Target, the bacterial ribonuclease VapC: MIYLESSALVKLVVAEPESSALRAYLAGQTGRVSSQLTRVEVLRAVRRANRPETTLRRAERTLERIALIPLDEPTLARAAALDPPALRSLDAIHLATALSIDRLHAVVTYDRRLADAAADAGLTVASPA

Starting nanobody: EVQVVESGGGLVQPGGSLRLSCAASGFNYNSQPRWTGWYRQAPGNQHERVAIIVNRYNEWYPDSVKGRFTISRDNAKNTGYLQMNSLKSEDTAVYYCATQDNEAKDFKDSYWGQGTQVTVSS

This is the structural model for those sequences.
Amino acid sequence: MIYLESSALVKLVVAEPESSALRAYLAGQTGRVSSQLTRVEVLRAVRRANRPETTLRRAERTLERIALIPLDEPTLARAAALDPPALRSLDAIHLATALSIDRLHAVVTYDRRLADAAADAGLTVASPA
Amino acid sequence: EVQVVESGGGLVQPGGSLRLSCAASGFNYNSQPRWTGWYRQAPGNQHERVAIIVNRYNEWYPDSVKGRFTISRDNAKNTGYLQMNSLKSEDTAVYYCATQDNEAKDFKDSYWGQGTQVTVSS
Repeated sequence: MIYLESSALVKLVVAEPESSALRAYLAGQTGRVSSQLTRVEVLRAVRRANRPETTLRRAERTLERIALIPLDEPTLARAAALDPPALRSLDAIHLATALSIDRLHAVVTYDRRLADAAADAGLTVASPA
Repeated sequence: EVQVVESGGGLVQPGGSLRLSCAASGFNYNSQPRWTGWYRQAPGNQHERVAIIVNRYNEWYPDSVKGRFTISRDNAKNTGYLQMNSLKSEDTAVYYCATQDNEAKDFKDSYWGQGTQVTVSS
């Protein structure tokens, strides 16, 4: 089971230098999970990149194939309390969500602050490139 | 349309056990990845997630129920379960089953049942 943070999910939808390595890494894994927050972050990232309508539809189909954990009260409460206090709110929500899944193989992210916080929390982090 | 229906609630003494069921329709667990979750709400409290399962091996429980509650899913029957053992009076609540909504049309993130009452009382 792999937790795919929004920066990783964008690379599955929009071709970027890391996309091929990311796809190869994921081919060796079974099961994909993320936060429902990614429905906002990924679709907005595609819109900001001014991509064609077909890219938005691909993003929607990509998200339909992922278990998207809801932003429920326990997740939000944990995110609010996570160390360090300087961790950005959206990163704290991703970290809290990942910590609510036993036996994750890795958290896949290209955001350095989230990667550092996840590693400090004892999670395995990957940034295939 | 995705629907989930809970059953198996009731009155039980402290230390007792109950098994809740969550019958799902309108989708197939085998064809799409979906989480299944159990939530509870006692009067005056917010919803608490007491279990979630993403696949056969990826479960989560809060410390308040860990070791006492077990979530499972029978994909062939499209049914989830919550086994609740060593029940305490503080487990008294309405229990809800929820599952992921993969449809973006109405901006829902989950489908919820109507709830089943669990009462733990001596």

The site centres on the target's Ala67–Ile69 strand and nearby loops. Binder Trp35 (CDR1) and Gln100 (CDR3) hydrogen-bond to the strand's backbone. CDR2 covers target Met1, Ile69 and the Ser100–Arg103 stretch, while the binder's framework Arg49 forms a salt bridge with target Asp72. Numbering is sequential along each chain and follows no antibody scheme.

Every structure and binding effect described here is a computational prediction, not a measurement. Each mutant is built from and compared with the template, the best design so far.

## Mutant 1

Pro33Ile + Ala104Trp is predicted to diminish binding sharply. Neither original residue, in CDR1 and CDR3 respectively, holds a steady target contact, and the mutant cannot be placed reliably. The bulky indole may crowd the interface, or losing proline may loosen CDR1, but the two effects cannot be separated.

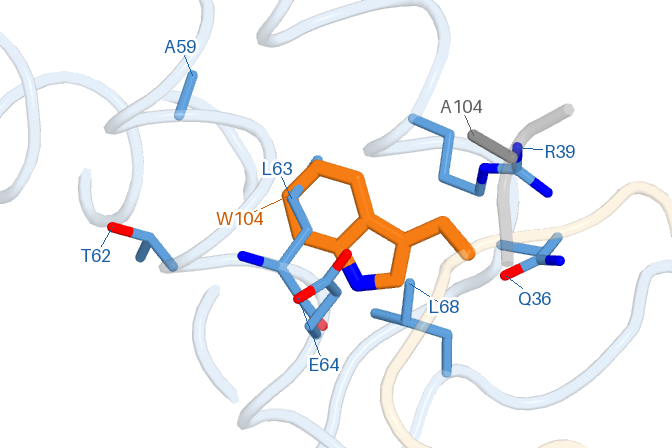
Ala104Trp laid onto the template's pose near target Arg39, Leu63 and Glu64, with the old side chain gray, the new one orange and target residues blue. Here and below, any dashes link polar atoms that lie close in one sampled model; the text goes by what most predictions agree on, which may be fewer bonds.

## Mutant 2

Pro33Glu + Asn58Gln comes out behind in the prediction. In the template, CDR2 Asn58 rests against target Met1 and hydrogen-bonds to the backbone of target Asp102. Glutamine's extra methylene could misplace that amide, although the mutant's pose is uncertain and the new charge in CDR1 may also matter.

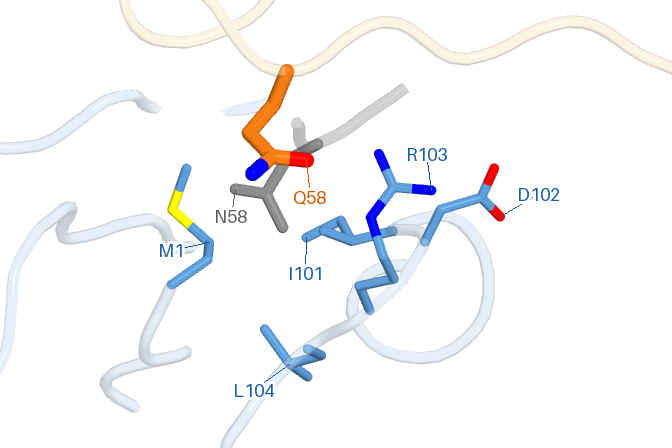
Asn58Gln beside target Met1 and Ile101–Leu104.

## Mutant 3

For Gln100Ser, the predicted effect is strongly negative. Binder Gln100 hydrogen-bonds to the backbone of target Ile66 and Leu68 and lies against the latter. With serine, no dependable pose emerges. It is polar too, but probably too short to reach the strand.

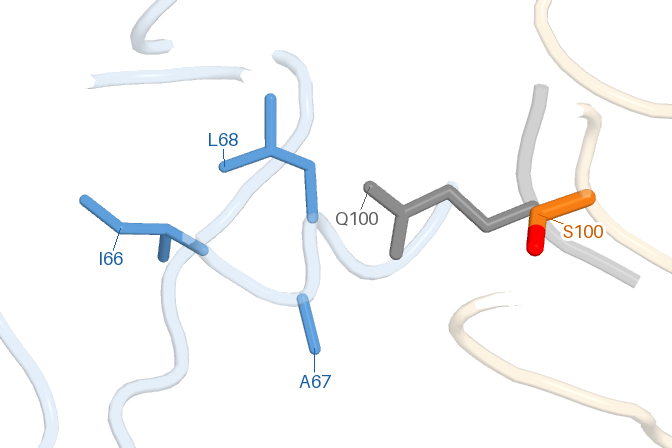
Gln100Ser facing target Ile66, Ala67 and Leu68.

## Mutant 4

Arg56Asn + Phe107Ala outperforms the starting design in silico and becomes the template. CDR2 position 56 has no lasting target contact before or after. In CDR3, Phe107 only grazes target Arg39, and alanine gives that up. Binder Tyr57 gains packing against target Met1, so the benefit may be indirect; contacts at the mutated positions do not explain it.

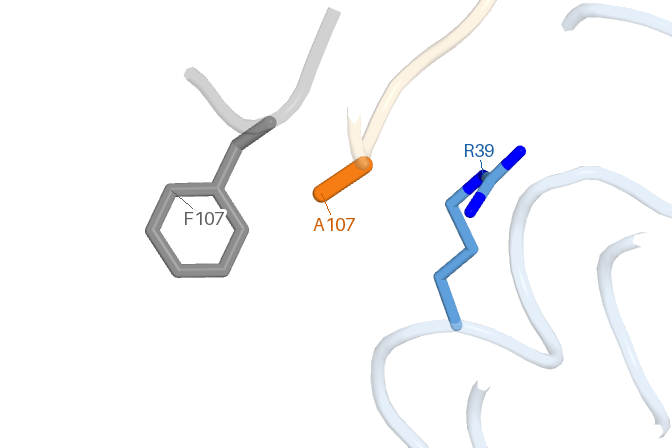
Phe107Ala near target Arg39, with the old binder laid onto the new pose.

## Mutant 5

Trp60Ile is expected to enhance affinity and is carried forward. This CDR2 position trades tryptophan's contact with target Ser100 for packing against target Ile101, plausibly a better match of aliphatic surfaces.

The framework contacts also rearrange. Binder Tyr39 leaves target Asp72, losing a hydrogen bond, and settles against target Pro70. Binder His47 now touches that aspartate, and its hydrogen bond with target Glu73 becomes backbone to backbone.

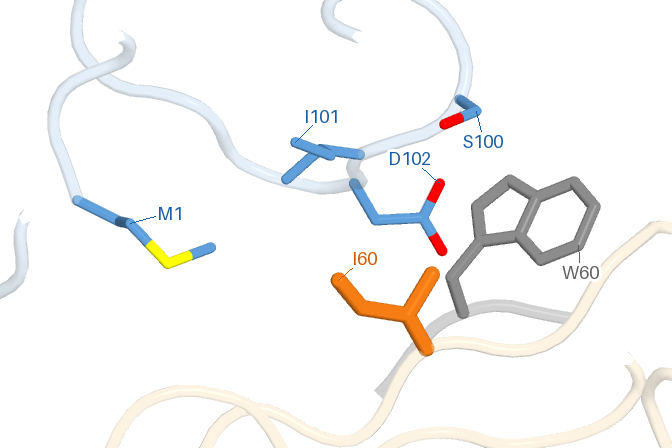
Trp60Ile among target Met1, Ser100, Ile101 and Asp102.

## Mutant 6

Glu59Thr + Glu103Leu + Lys105Phe is predicted to boost binding, and all three mutations enter the template. In CDR2, Glu59 only brushes target Arg103, whereas Thr59 hydrogen-bonds to target Asp102 through both backbone and side chain. A hydroxyl should suit that acidic neighbour better than a carboxylate does.

In CDR3, Lys105 has no steady partner. Phe105 lies against the target's helical residues Arg39, Leu43, Glu60 and Leu63, and its backbone hydrogen-bonds to target Arg39 and Glu64. The leucines and the aliphatic stems of the charged residues likely offer the ring a nonpolar seat. Binder Leu103 just reaches target Glu64, where the glutamate it replaces has no steady contact.

The pose shifts as well. Binder Ile52, Asn55 and Tyr57 gain contacts with target Ile69, Met1 and Arg103, respectively, while binder Trp35, Tyr39 and His47 lose packing against target Ala67, Pro70 and Asp72. No single mutation can be given the credit.

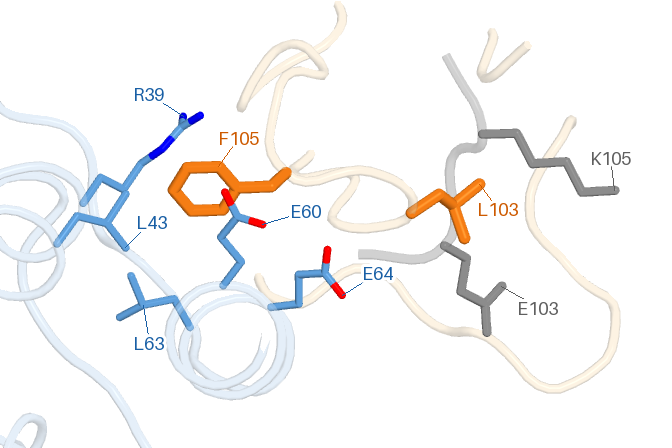
Lys105Phe + Glu103Leu near target Arg39, Leu43, Glu60, Leu63 and Glu64, with the old binder laid onto the new pose.

## Mutant 7

Thr59Ser + Leu103Phe falls far behind in the prediction. Binder Ser59 keeps the backbone hydrogen bonds to target Asp102 but loses the one from its side chain. Threonine's methyl group may help aim the hydroxyl. Binder Phe103 skims target Glu64 just as leucine does, though a cost from its bulk cannot be excluded.

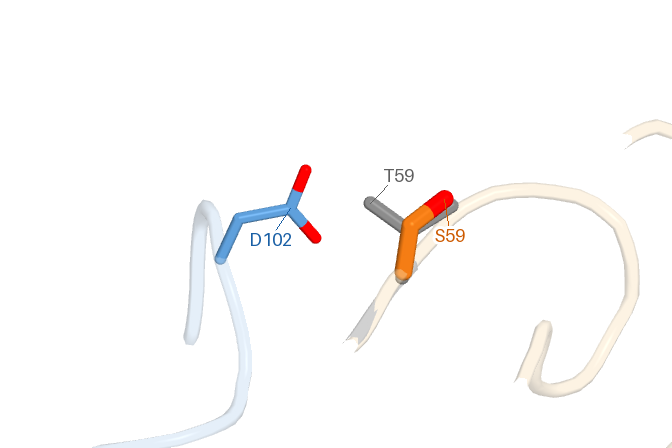
Thr59Ser beside target Asp102.

## Mutant 8

Trp35Phe + Asn55Leu + Asn58Ala underperforms in silico. Binder Phe35 still meets target Pro70 but lacks the indole NH needed to bond to the backbone of target Leu68. In CDR2, position 55 moves from target Met1 to Ile66 and Ala67. Binder Ala58 touches target Val33, giving up asparagine's packing with target Met1 and Ile101 and its bonds to the Asp102–Arg103 backbone.

The shifted pose adds contacts for binder Arg34 and Arg49 but costs packing by binder Ile52 and Val54. The new contacts apparently do not make up for those lost.

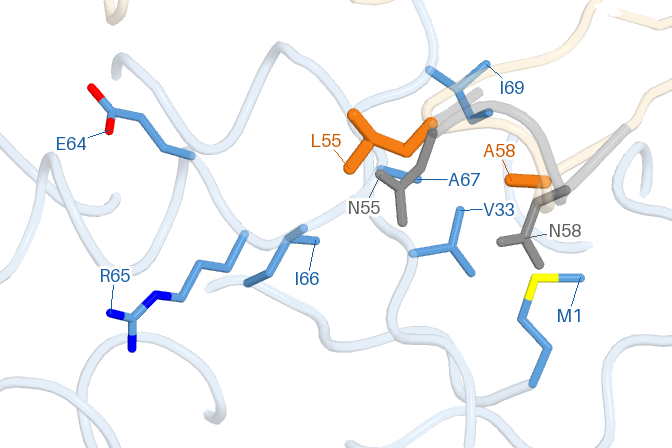
Asn58Ala + Asn55Leu near target Met1, Val33, Ile66 and Ala67, with the old binder laid onto the new pose.

## Mutant 9

Arg34Gln + Gln100Ser + Asp109Tyr is expected to reduce affinity greatly. In the template, CDR1 Arg34 hydrogen-bonds to the backbone of target Glu64 and runs along Arg65–Ala67. In CDR3, Gln100 bonds to the backbone of target Leu68, and Asp109 to target Gln36. None of the replacements holds a steady contact, and the nanobody adopts a different pose, probably because several polar anchors go at once.

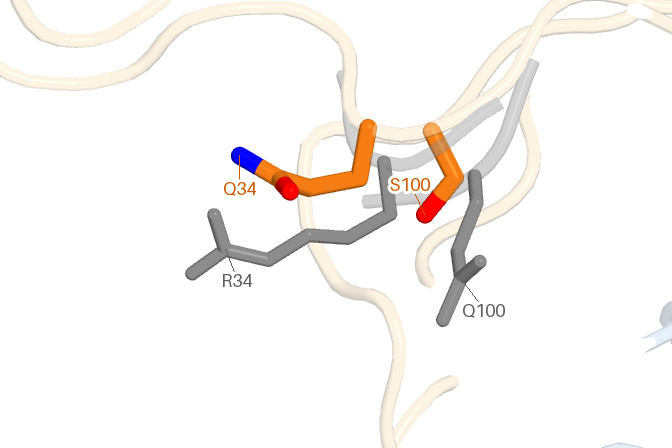
Arg34Gln + Gln100Ser, with the old binder laid onto the new pose and no target residue close enough to be drawn.

## Mutant 10

The predicted effect of Arg34Tyr is large and negative. Tyrosine keeps none of arginine's contacts with target Glu64–Ala67, and binder Ile52 also comes away from target Ile69. A rigid ring seems unable to follow this surface as the long, flexible arginine does.

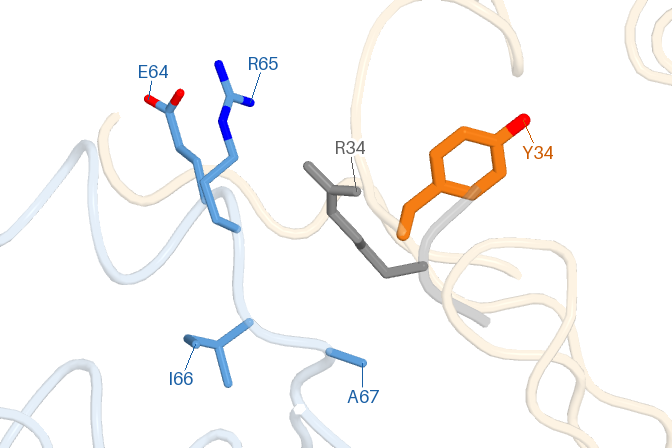
Arg34Tyr alongside target Glu64–Ala67.

## Mutant 11

Asn102His leaves predicted binding about unchanged, so the template stays. Either side chain at this CDR3 position only grazes target Glu64, which suggests a peripheral role. Binder Ile52 again loses target Ile69, so that loss alone is unlikely to explain the previous mutant's drop.

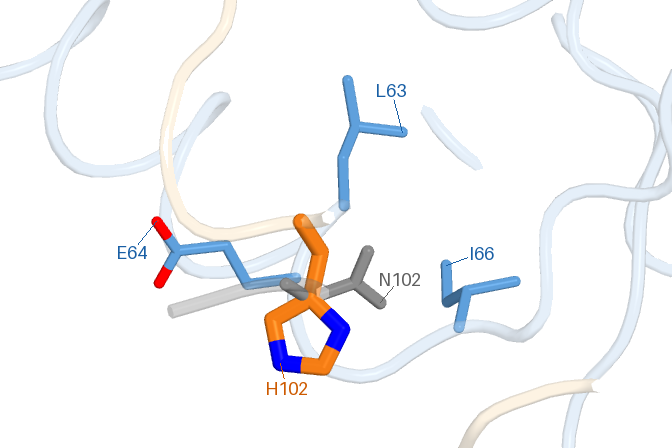
Asn102His near target Leu63, Glu64 and Ile66.

## Mutant 12

Trp35Ser + Val54Met + Asn58Val underperforms by a wide margin in silico. No trustworthy pose is available, so the explanation rests on the template. Serine removes the ring that meets target Leu68 and Pro70, and valine cannot reproduce asparagine's hydrogen bonds to the target's Asp102–Arg103 backbone. Methionine also lengthens a side chain already touching target Met1. Any of these could contribute.

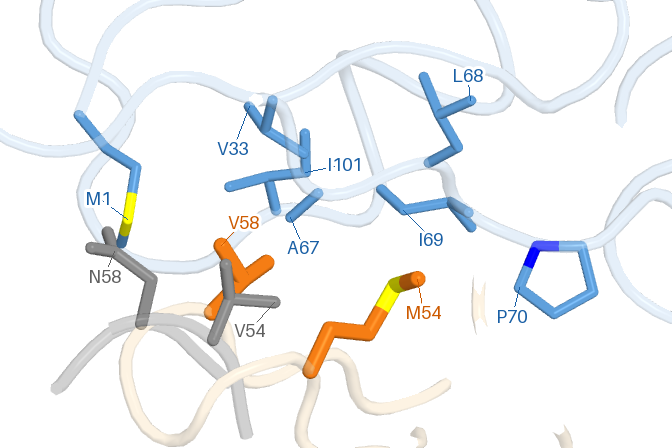
Asn58Val + Val54Met near target Met1, Val33, Ile69 and Ile101.

## Mutant 13

Arg34Asn is predicted to diminish binding substantially. Arginine's hold on target Glu64–Ala67 shrinks to a glancing contact with Ala67, and a new hydrogen bond from binder Asn102 to the backbone of target Ile66 does not compensate. Together with the glutamine and tyrosine mutants, this suggests that polarity is not enough and that arginine's reach, flexibility or charge matters.

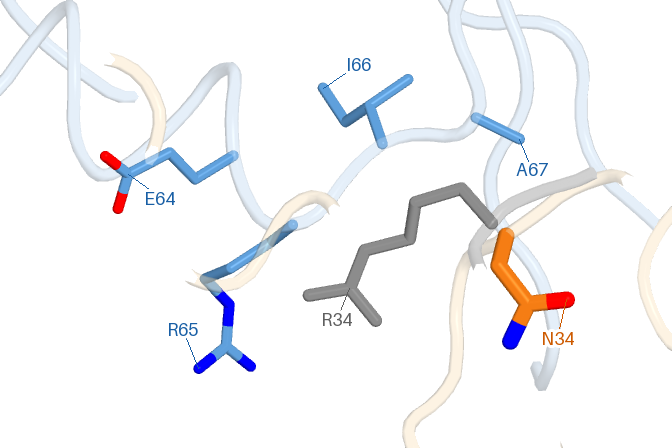
Arg34Asn alongside target Glu64–Ala67.

## Mutant 14

Gln100Ser, now made alone on the current template, again comes out far behind in the prediction. It removes the amide that bonds to the backbone of target Leu68, and the binding mode becomes uncertain. The contacts gained since mutant 3 apparently cannot replace this link.

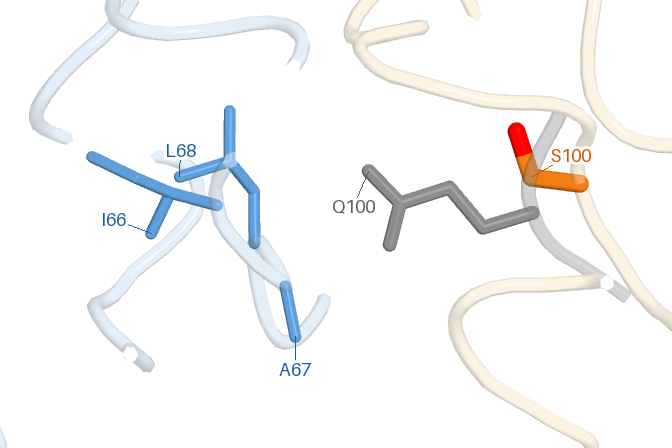
Gln100Ser laid onto the template's pose beside target Ile66, Ala67 and Leu68.

## Mutant 15

Trp35Lys + Ile60Thr is expected to reduce affinity steeply. The mutant has no reliable placement. Lysine probably substitutes poorly for a flat indole against target Pro70 and Leu68. Threonine is smaller and more polar than the binder's Ile60, which in this template nestles among target Ile69, Ser100 and Ile101.

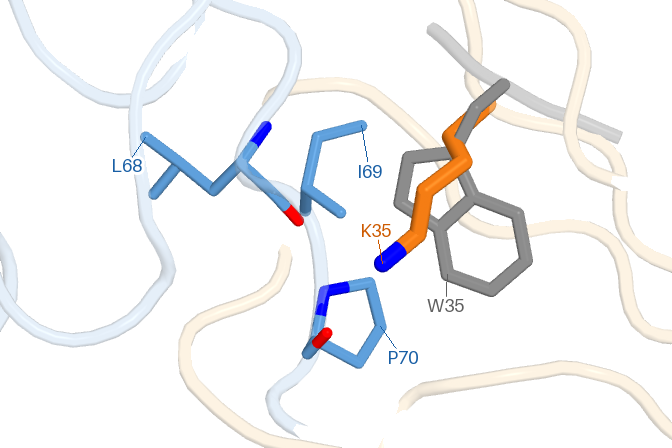
Trp35Lys laid onto the template's pose beside target Leu68, Ile69 and Pro70.

## Mutant 16

With Trp35Tyr + Asp109Gly, the predicted effect is strongly negative, and the pose is again in doubt. Tyrosine remains aromatic, but its donor sits differently and may miss the backbone of target Leu68. Glycine removes the carboxylate that bonds to target Gln36 and could make CDR3 more mobile. Their separate costs are unknown.

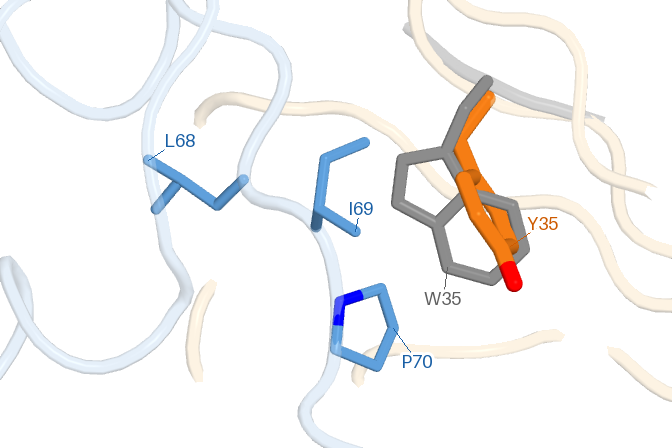
Trp35Tyr laid onto the template's pose beside target Leu68, Ile69 and Pro70.

## Final design

The best design is mutant 6, which comes out far ahead of the start in the prediction and has a confidently modelled interface. It carries Arg56Asn + Glu59Thr + Trp60Ile + Glu103Leu + Lys105Phe + Phe107Ala.

Final nanobody: EVQVVESGGGLVQPGGSLRLSCAASGFNYNSQPRWTGWYRQAPGNQHERVAIIVNNYNTIYPDSVKGRFTISRDNAKNTGYLQMNSLKSEDTAVYYCATQDNLAFDAKDSYWGQGTQVTVSS

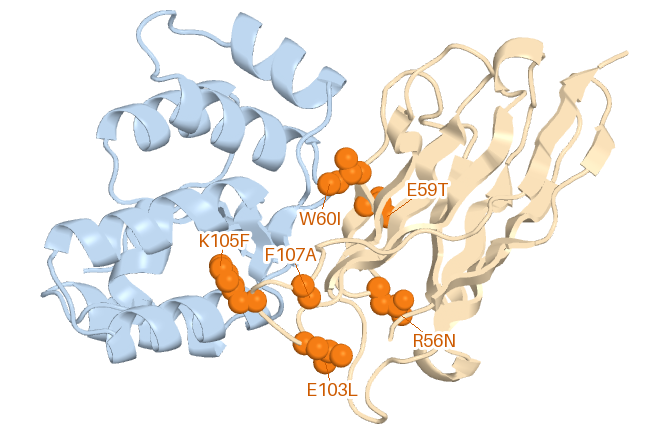
The whole final complex, with the target pale blue, the binder pale orange and side chains that differ from the start as orange spheres.

## What this target wants

The predictions favor side chains that reach the target's exposed backbone from Glu64 to Leu68. Binder Arg34 and Gln100 have the clearest support, since single mutations at either are very costly. Binder Trp35 supplies both a donor and a flat packing face, though it is only ever replaced alongside other residues.

Around target Met1 and Ser100–Arg103, the predictions favor a CDR2 with an amide at 58, threonine at 59 and a branched aliphatic residue at 60. An aromatic ring at binder position 105 appears to suit the patch around target Leu43 and Leu63. Of these four choices, only Ile60 is tested alone. Binder Arg49 and Asp109 add polar links to target Asp72 and Gln36.

The predictions argue against shortening the backbone-binding side chains, putting a ring in place of binder Arg34, or trading CDR2 hydrogen bonds for nonpolar contact. Added bulk is not favored in general either: the mutants with an aromatic residue at binder position 103 or 104 both fall far behind, although each carries a second mutation.